Designing a Nanobody Against a Planctomycetota Hemerythrin

The surface this nanobody covers on its target, a hemerythrin from Planctomycetota, has two neighboring parts: a largely nonpolar stretch of the C-terminal helix, interspersed with lysines, and a short polar loop. All structures and changes in binding described here come from computation, not experiment.

Target sequence: MAIQWTESLSVGVGTIDEQHKGIFSRVNNLLSAMAQGKGRDEVGKVIVFLADYVVKHFSAEEAIMAKNNYDGLPSQKAEHALFIKDFSALKKEFETKGVTPHLVIQVQQKICNWLTNHIGNEDKKIGAFLKMKV

Starting nanobody: QVQLVESGGRLVQTGGSLRLSCAASGDTFSIIRMGWFRQAPGKEREFVAAISWSDGGTYYADSVAGRFTISRDNAKNTVALQMNSLKPEDTAIYYCAALARLYRGPEGLYWGQGTQVTVSS

Folding the sequences together gives this model.
Amino acid sequence: MAIQWTESLSVGVGTIDEQHKGIFSRVNNLLSAMAQGKGRDEVGKVIVFLADYVVKHFSAEEAIMAKNNYDGLPSQKAEHALFIKDFSALKKEFETKGVTPHLVIQVQQKICNWLTNHIGNEDKKIGAFLKMKV
Amino acid sequence: QVQLVESGGRLVQTGGSLRLSCAASGDTFSIIRMGWFRQAPGKEREFVAAISWSDGGTYYADSVAGRFTISRDNAKNTVALQMNSLKPEDTAIYYCAALARLYRGPEGLYWGQGTQVTVSS
């Protein structure tokens, strides 16, 4: 099932919101490629593209937090590290087994649900903090 | 740590006025700014107003500019939000927030429990 960015997920920071939309688009490209039965090479390219974008996003977000001396940075780094660990496990499962029903369920549970919860809880705290820094 | 307690939320008629207050306690010397956010049912928490603790500079969301006034009393460690010309869309839980930097640490936000404001048509 596709995930959709809606205004209820806005964190109030335009650059962060645009990056979140970019992640949602790349996750939907992965889900679509798997659902359409795209070949292993094609799905693998989409996974790599998503992974690169997420790492760049986390790095940019963490840089903003560090620049502003945000007290939530260690917790954010820890959550980002757990996501990267889970995503790496999914990538390894894909590399060994290709696209399976289990992999699709894991993408929904480990990626889609995590993103929605993380953005709606932890990233919103960054937005509120930055609003108070102006 | 910093503790915040809001007061003053109640039911008020459209066009009416209401004053909210927020008292800070604990490590109040750490406070850099205080302010207000609000959250209407089914909506995200949004910034309303803030006041700088050192120089008294004020900041307002566009939706409340000209109608709301934030003020401070540093001696009592309180901040107030005077809300005039209230509209039904101002109905929300109003949260006091303090931006603080505790002892050689990073900066963070502290929140109160919220106070309900309801504007009836």
């Amino acid at each position: 099932m596709a995930i959709q960015w809606t205004e209820s997920l806005s964190v109030g920071v335009g650059t962060i919101d645009e990056q979140h939309k970019g992640i949602f688009s790349r996750v939907n490209n992965l889900l679509s490629a798997m659902a359409q039965g795209k070949g292993r090479d094609e799905v693998g390219k989409v996974i790599v593209f998503l992974a690169d974008y997420v790492v760049k996003h986390f790095s940019a977000e963490e840089a903003i937090m560090a620049k502003n001396n945000y007290d939530g940075l260690p917790s954010q780094k820890a959550e980002h590290a757990l996501f990267i660990k889970d995503f790496s496990a999914l990538k390894k499962e894909f590399e060994t087994k290709g696209v399976t029903p289990h992999l699709v369920i894991q993408v929904q549970q480990k990626i889609c649900n995590w993103l929605t919860n993380h953005i709606g809880n932890e990233d919103k705290k960054i937005g509120a903090f930055l609003k108070m820094k102006v | 740590q910093v503790q915040l307690v809001e007061s003053g939320g109640r039911l008020v008629q459209t066009g009416g006025s209401l004053r909210l207050s927020c008292a800070a306690s604990g490590d109040t010397f750490s406070i850099i700014r205080m302010g207000w956010f609000r959250q209407a049912p089914g909506k995200e928490r949004e910034f309303v107003a803030a006041i700088s603790w050192s120089d008294g500079g004020t900041y307002y969301a566009d939706s409340v500019a000209g109608r709301f006034t934030i003020s401070r009393d540093n001696a009592k460690n309180t901040v107030a939000l005077q809300m005039n010309s209230l509209k039904p869309e101002d109905t929300a839980i109003y949260y006091c927030a303090a931006l603080a930097r505790l002892y050689r640490g990073p900066e963070g936000l502290y929140w109160g429990q919220g106070t309900q404001v309801t504007v009836s048509s």

Residues are numbered sequentially along each chain, without an antibody numbering scheme. At the outset, binder residues Phe37, Phe47, Leu99, Leu109 and Trp111 together cover the target's Ala128, Phe129, Lys131, Met132 and Lys133. The binder's Arg33 and Tyr59 meet the end of the target chain, while its CDR3 loop runs alongside the target's Asn69 and Asp71. Each variant is made from the working design, the best so far, and compared with it.

1. Gly108Gln adds a side chain to a CDR3 glycine that grazes the target's Asp71 and Phe129. The computed result is weaker binding. No reliable binding mode emerges, possibly because the loop needs glycine's small size or backbone freedom here. The starting design stays.

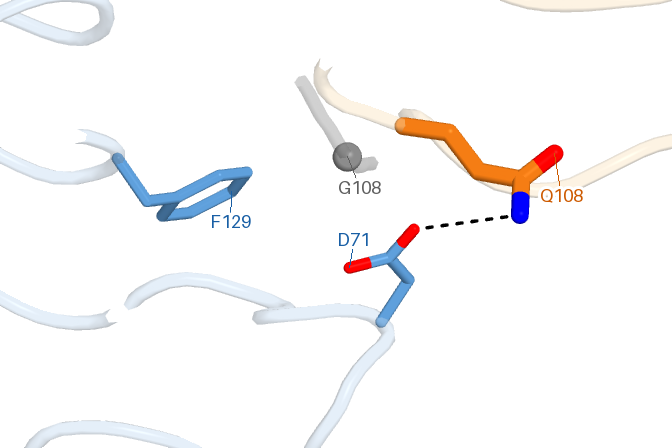
Gly108Gln near target Asp71 and Phe129, with the old residue in gray, the new in orange and target residues in blue. Only one of the repeated predictions is pictured each time, with dashes for its possible hydrogen bonds; the discussion ignores those that don't recur across predictions.

2. Tyr59Met replaces a CDR2 ring resting on target Val134. Glu107Asp shortens a CDR3 residue that forms backbone hydrogen bonds with target Asn69 and Asp71, lies against Phe129 and makes a salt bridge to Lys133. After these mutations, predicted affinity is much lower, and the binder's placement is uncertain. Aspartate keeps the charge but may lack the reach, although the lost tyrosine could also matter. Both are discarded.

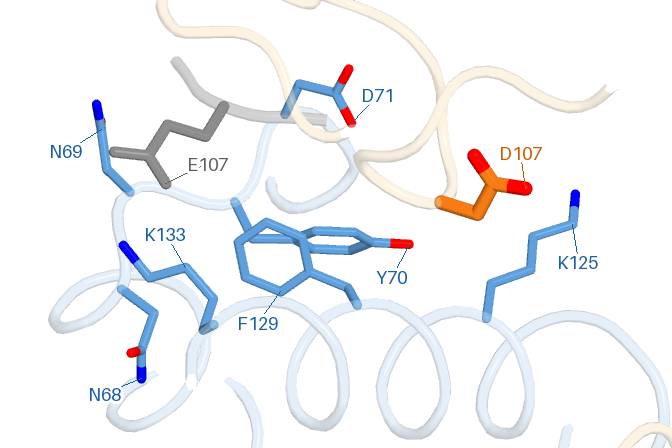
Glu107Asp, overlaid on the earlier pose, with target Asn69, Asp71, Phe129 and Lys133.

3. Leu102Thr puts a small polar side chain at a CDR3 position with no persistent target contact. Predicted binding goes up. Threonine makes no lasting contact either, so the contacts do not explain the gain. Thr102 enters the working design.

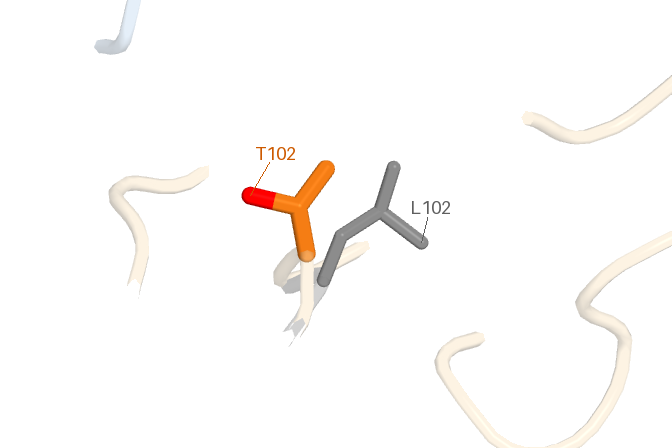
Leu102Thr, with no target residue close enough to draw.

4. Arg33Tyr replaces a CDR1 arginine that hydrogen-bonds to the backbone of target Met132 and Lys133 and contacts Met132 and Val134. In CDR3, Gly105Ile alters a residue skimming target Asn69, and Pro106Leu one lying against Asn69 and Asp71. The modelled complex binds far less tightly than the working design's and has no well-defined arrangement. Arginine suits the exposed carbonyls at a helix end, so its loss may contribute, but the three effects cannot be separated. None is kept.

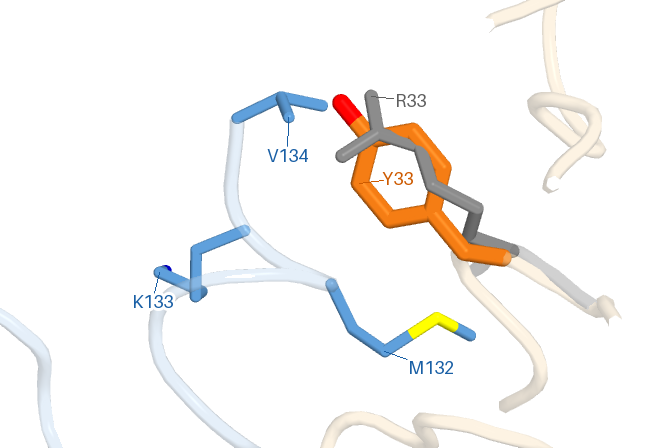
Arg33Tyr, overlaid on the earlier pose, with target Met132, Lys133 and Val134.

5. Gly105Gln and Gly108Asn place amides at two CDR3 glycines, the first lightly touching target Asn69, the second Asp71 and Phe129. Following these mutations, the complex shows severely impaired predicted binding, with no dependable docking. As in variant 1, the loop may need a glycine to hold its shape. Both glycines stay.

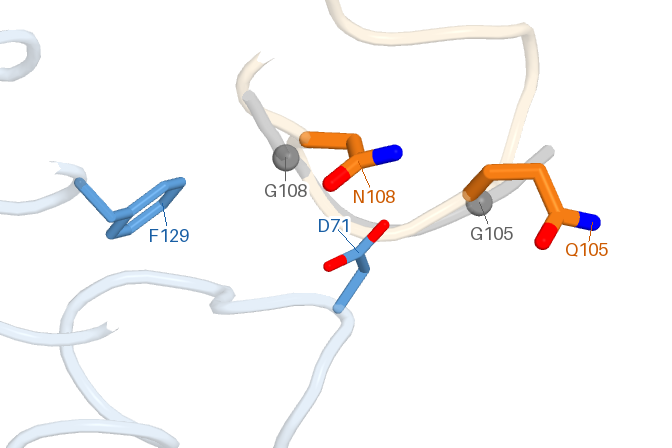
Gly105Gln and Gly108Asn with target Asp71 and Phe129.

6. Gly35Asn alters a CDR1 glycine just within reach of target Met132. It comes with Arg101Lys, at a CDR3 residue grazing target Asn69, and Pro106Ser, which removes the ring against Asn69 and Asp71. Computation gives much weaker binding. Without a trustworthy model of the complex, no single cause can be assigned, and the variant is dropped.

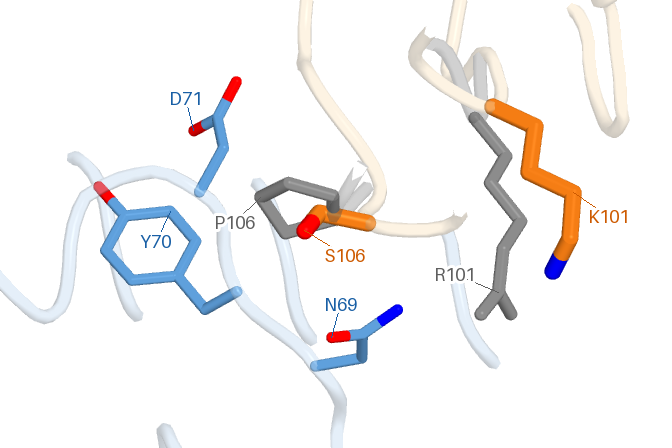
Pro106Ser and Arg101Lys, overlaid on the earlier pose, with target Asn69, Tyr70 and Asp71.

7. Met34Ile changes a CDR1 residue in marginal contact with target Met132, and Pro106Gly removes the proline ring beside Asn69 and Asp71. After these mutations, predicted affinity is higher. Both new residues touch the target only lightly, but binder Thr102 now hydrogen-bonds to Asp71, Phe37 reaches Lys131 and Phe47 reaches Met132. Binder Glu107 loses its packing against Lys133 while keeping the salt bridge. A more flexible CDR3 may let the binder settle differently, though neither mutation is tested alone. Both are carried forward.

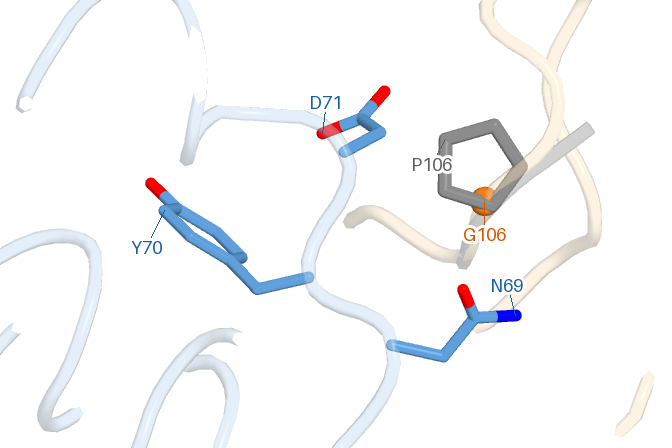
Pro106Gly with target Asn69, Tyr70 and Asp71.

8. Gly35Phe and Gly105Asn enlarge the glycines near target Met132 and Asn69, respectively. Glu107Phe replaces the glutamate that bonds to the target loop's backbone, contacts Phe129 and pairs with Lys133. Predicted binding goes down sharply, and no convincing complex forms. Phenylalanine cannot make the salt bridge, and either glycine replacement could add strain. The working design stands.

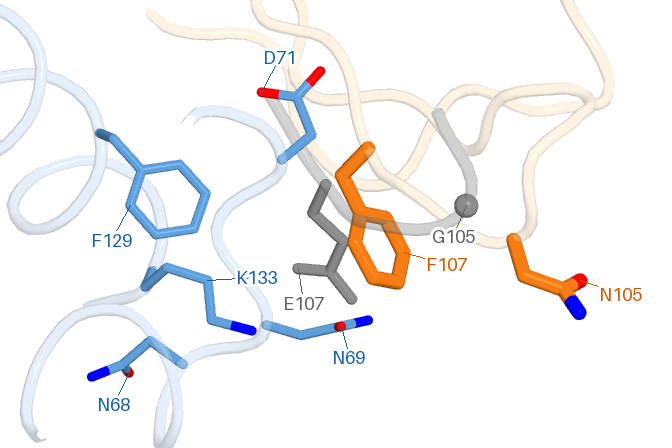
Glu107Phe and Gly105Asn, overlaid on the earlier pose, with target Asn69, Asp71, Phe129 and Lys133.

9. Ile34Ala, Gly106Met and Gly108Pro change three light contacts: with target Met132, with Asn69 and Asp71, and with Asp71 and Phe129, respectively. This variant is expected to bind far less tightly than the working design. Met106 lies against Asn69 and Asp71, and Glu107 gains packing on Asn69. However, Pro108 only grazes Asp71, binder Thr102 loses its hold on Asp71, and Phe47 leaves Met132. A rigid proline at 108 may distort the loop, but its effect is not isolated. All three are discarded.

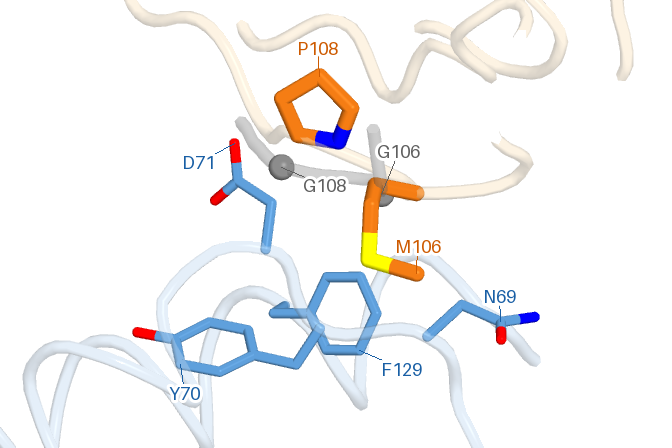
Gly106Met and Gly108Pro with target Asn69, Tyr70, Asp71 and Phe129.

10. In CDR3, Arg104Tyr replaces an arginine lying against target Asp71, and Leu109Val shortens a leucine spanning Ala128, Phe129 and Met132. Following these mutations, modelled binding is greatly impaired. Tyr104 still meets Asp71, and the backbone of binder Gly105 gains a hydrogen bond to Asn69, but Val109 reaches only Phe129. Poorer coverage of the nonpolar patch is a likely cause, as is possibly the loss of positive charge beside Asp71. Neither is kept.

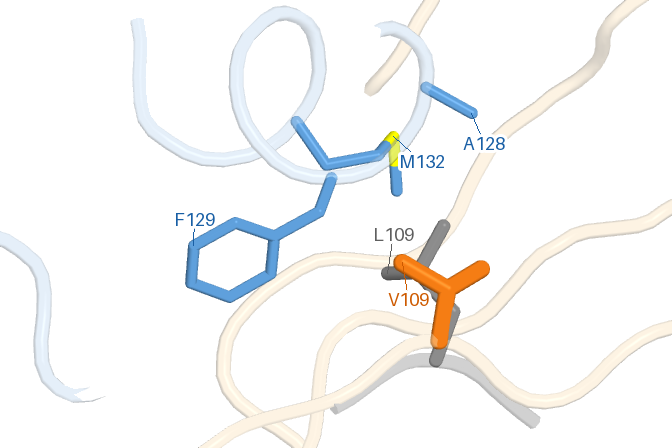
Leu109Val with target Ala128, Phe129 and Met132.

11. Gly35Asn is now tested alone, at the CDR1 glycine that skims target Met132. The computed outcome is much weaker binding, with no settled orientation. This mutation could therefore account for variant 6 by itself, perhaps because a polar amide fits poorly beside the methionine. Gly35 stays.

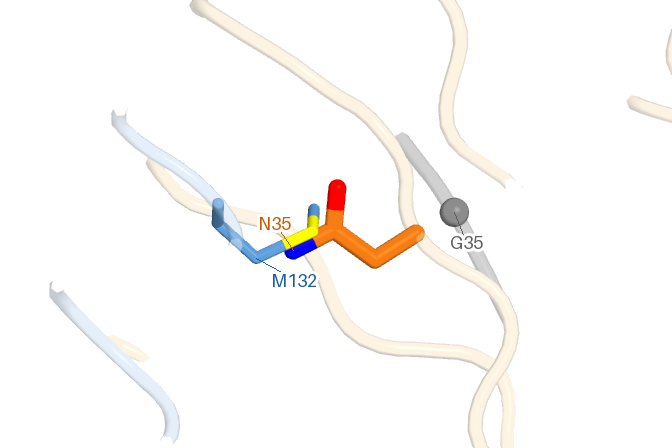
Gly35Asn, overlaid on the earlier pose, with target Met132.

12. Gly35Tyr offers an aromatic ring at the same position beside target Met132. After this mutation, predicted affinity is far lower, and the docking is again unreliable. Rings often pair well with methionine, so the trouble seems to be space more than polarity. The variant is dropped.

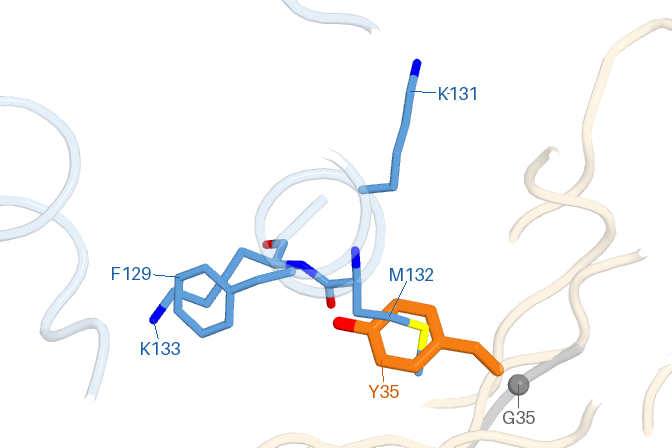
Gly35Tyr, overlaid on the earlier pose, with target Phe129, Lys131, Met132 and Lys133.

13. Gly35Trp enlarges that glycine near target Met132, while Arg104Ser trims the CDR3 side chain resting on Asp71. Predicted binding goes down steeply, leaving no credible placement. Crowding at 35 would fit the earlier results, so little can be concluded about Ser104. The working design is unchanged.

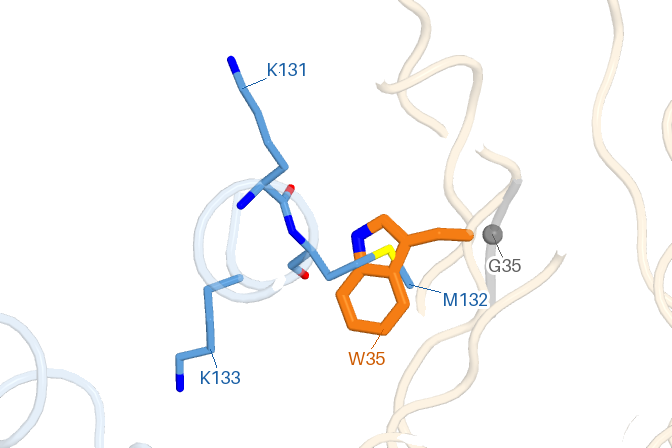
Gly35Trp, overlaid on the earlier pose, with target Lys131, Met132 and Lys133.

14. Ile34Val shortens a side chain grazing target Met132, Asp55Gly changes a CDR2 residue with no persistent contact, and Gly106Trp adds a large ring where glycine skims Asn69 and Asp71. The modelled complex binds more tightly than the working design's. Trp106 spreads across target Asn69, Tyr70, Asp71, Leu73 and Pro74, although binder Phe47 loses Met132. Val34 still only grazes Met132, and Gly55 makes no steady contact. The broad indole face plausibly helps by covering more of the loop and adjoining helix, but no variant isolates it. All three enter the working design.

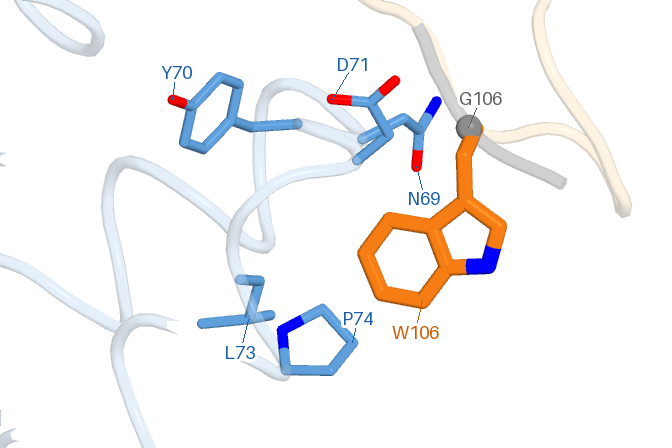
Gly106Trp with target Asn69, Tyr70, Asp71, Leu73 and Pro74.

15. Tyr59His changes the CDR2 ring on target Val134. In CDR3, Leu99Ser replaces a leucine against target Phe129, Met132 and Lys133, and Tyr103Asp a tyrosine grazing Asp71. Following these mutations, the complex shows markedly impaired predicted binding. His59 keeps Val134 and hydrogen-bonds to the Lys131 backbone, but Ser99 merely brushes Met132 and Asp103 has no steady contact. Binder Thr102 loses its hydrogen bond to Asp71, and Arg33 comes up against the like-charged Lys133. Lost nonpolar packing and charge repulsion may both contribute. None is kept.

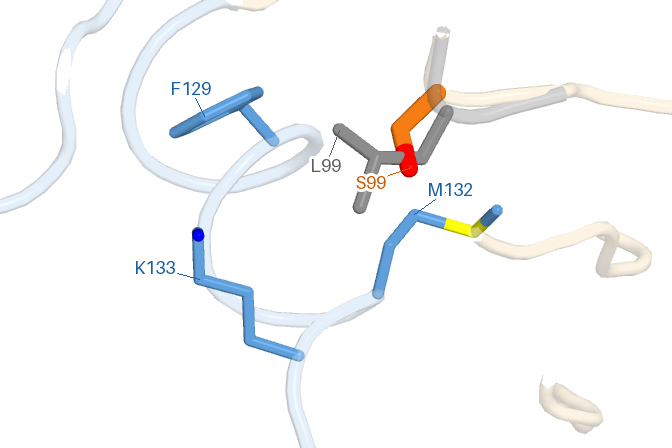
Leu99Ser with target Phe129, Met132 and Lys133.

16. Gly35Trp is tested alone, at the glycine bordering target Met132. Computation gives much weaker binding and no reliable binding mode. As with asparagine and tyrosine, there is probably too little room. Gly35 stays.

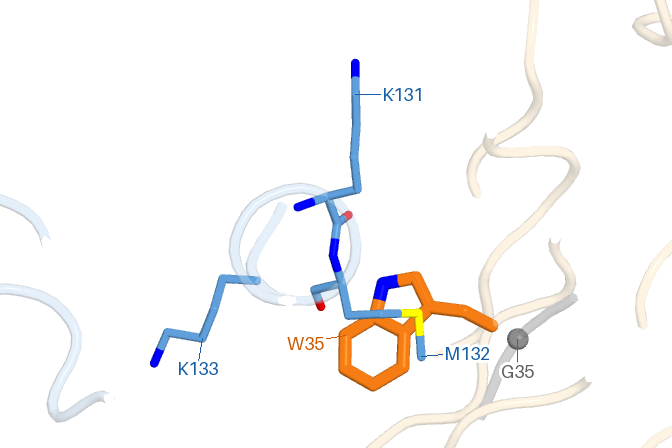
Gly35Trp alone, overlaid on the earlier pose, with target Lys131, Met132 and Lys133.

The best design overall is variant 14, which differs from the start by Met34Val, Asp55Gly, Leu102Thr and Pro106Trp. It is predicted to bind far better than the starting nanobody, and its interface is modelled with confidence.

Final nanobody: QVQLVESGGRLVQTGGSLRLSCAASGDTFSIIRVGWFRQAPGKEREFVAAISWSGGGTYYADSVAGRFTISRDNAKNTVALQMNSLKPEDTAIYYCAALARTYRGWEGLYWGQGTQVTVSS

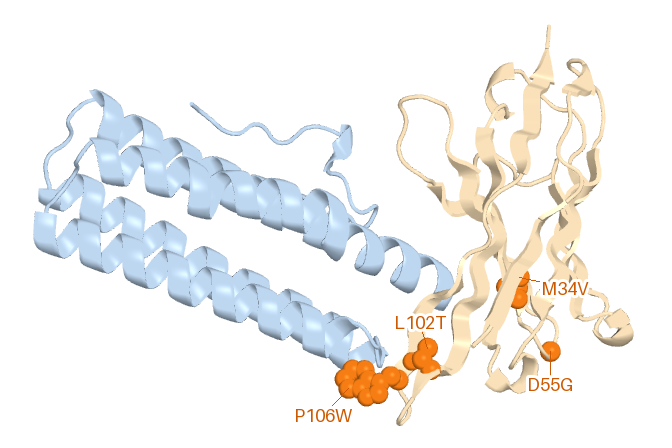
The final complex, with the target in pale blue, the binder in pale orange and side chains that differ from the start as orange spheres.

Against the target's C-terminal helix, the predictions favor substantial nonpolar side chains: binder Leu99 and Leu109 over Phe129 and Met132, flanked by Phe37, Phe47 and Trp111, with Tyr59 on Val134. Polar partners complete this patch. Binder Arg33 hydrogen-bonds to the Met132 backbone, Glu107 pairs with Lys133, and framework Glu44 pairs with Lys124 while contacting Ser8. At the target's loop, the favored design keeps the backbone hydrogen bonds of Glu107, offers Asp71 a hydrogen bond from Thr102, and lays a broad aromatic ring at 106 over Asn69 through Asp71, Leu73 and Pro74.

The clearest things to avoid, on these predictions, are replacing binder Gly35 and, with less evidence, Gly108. Variants that replace Gly105, Arg33 or Glu107, or shrink Leu99 or Leu109, also fare poorly, although those changes are only ever tested alongside others.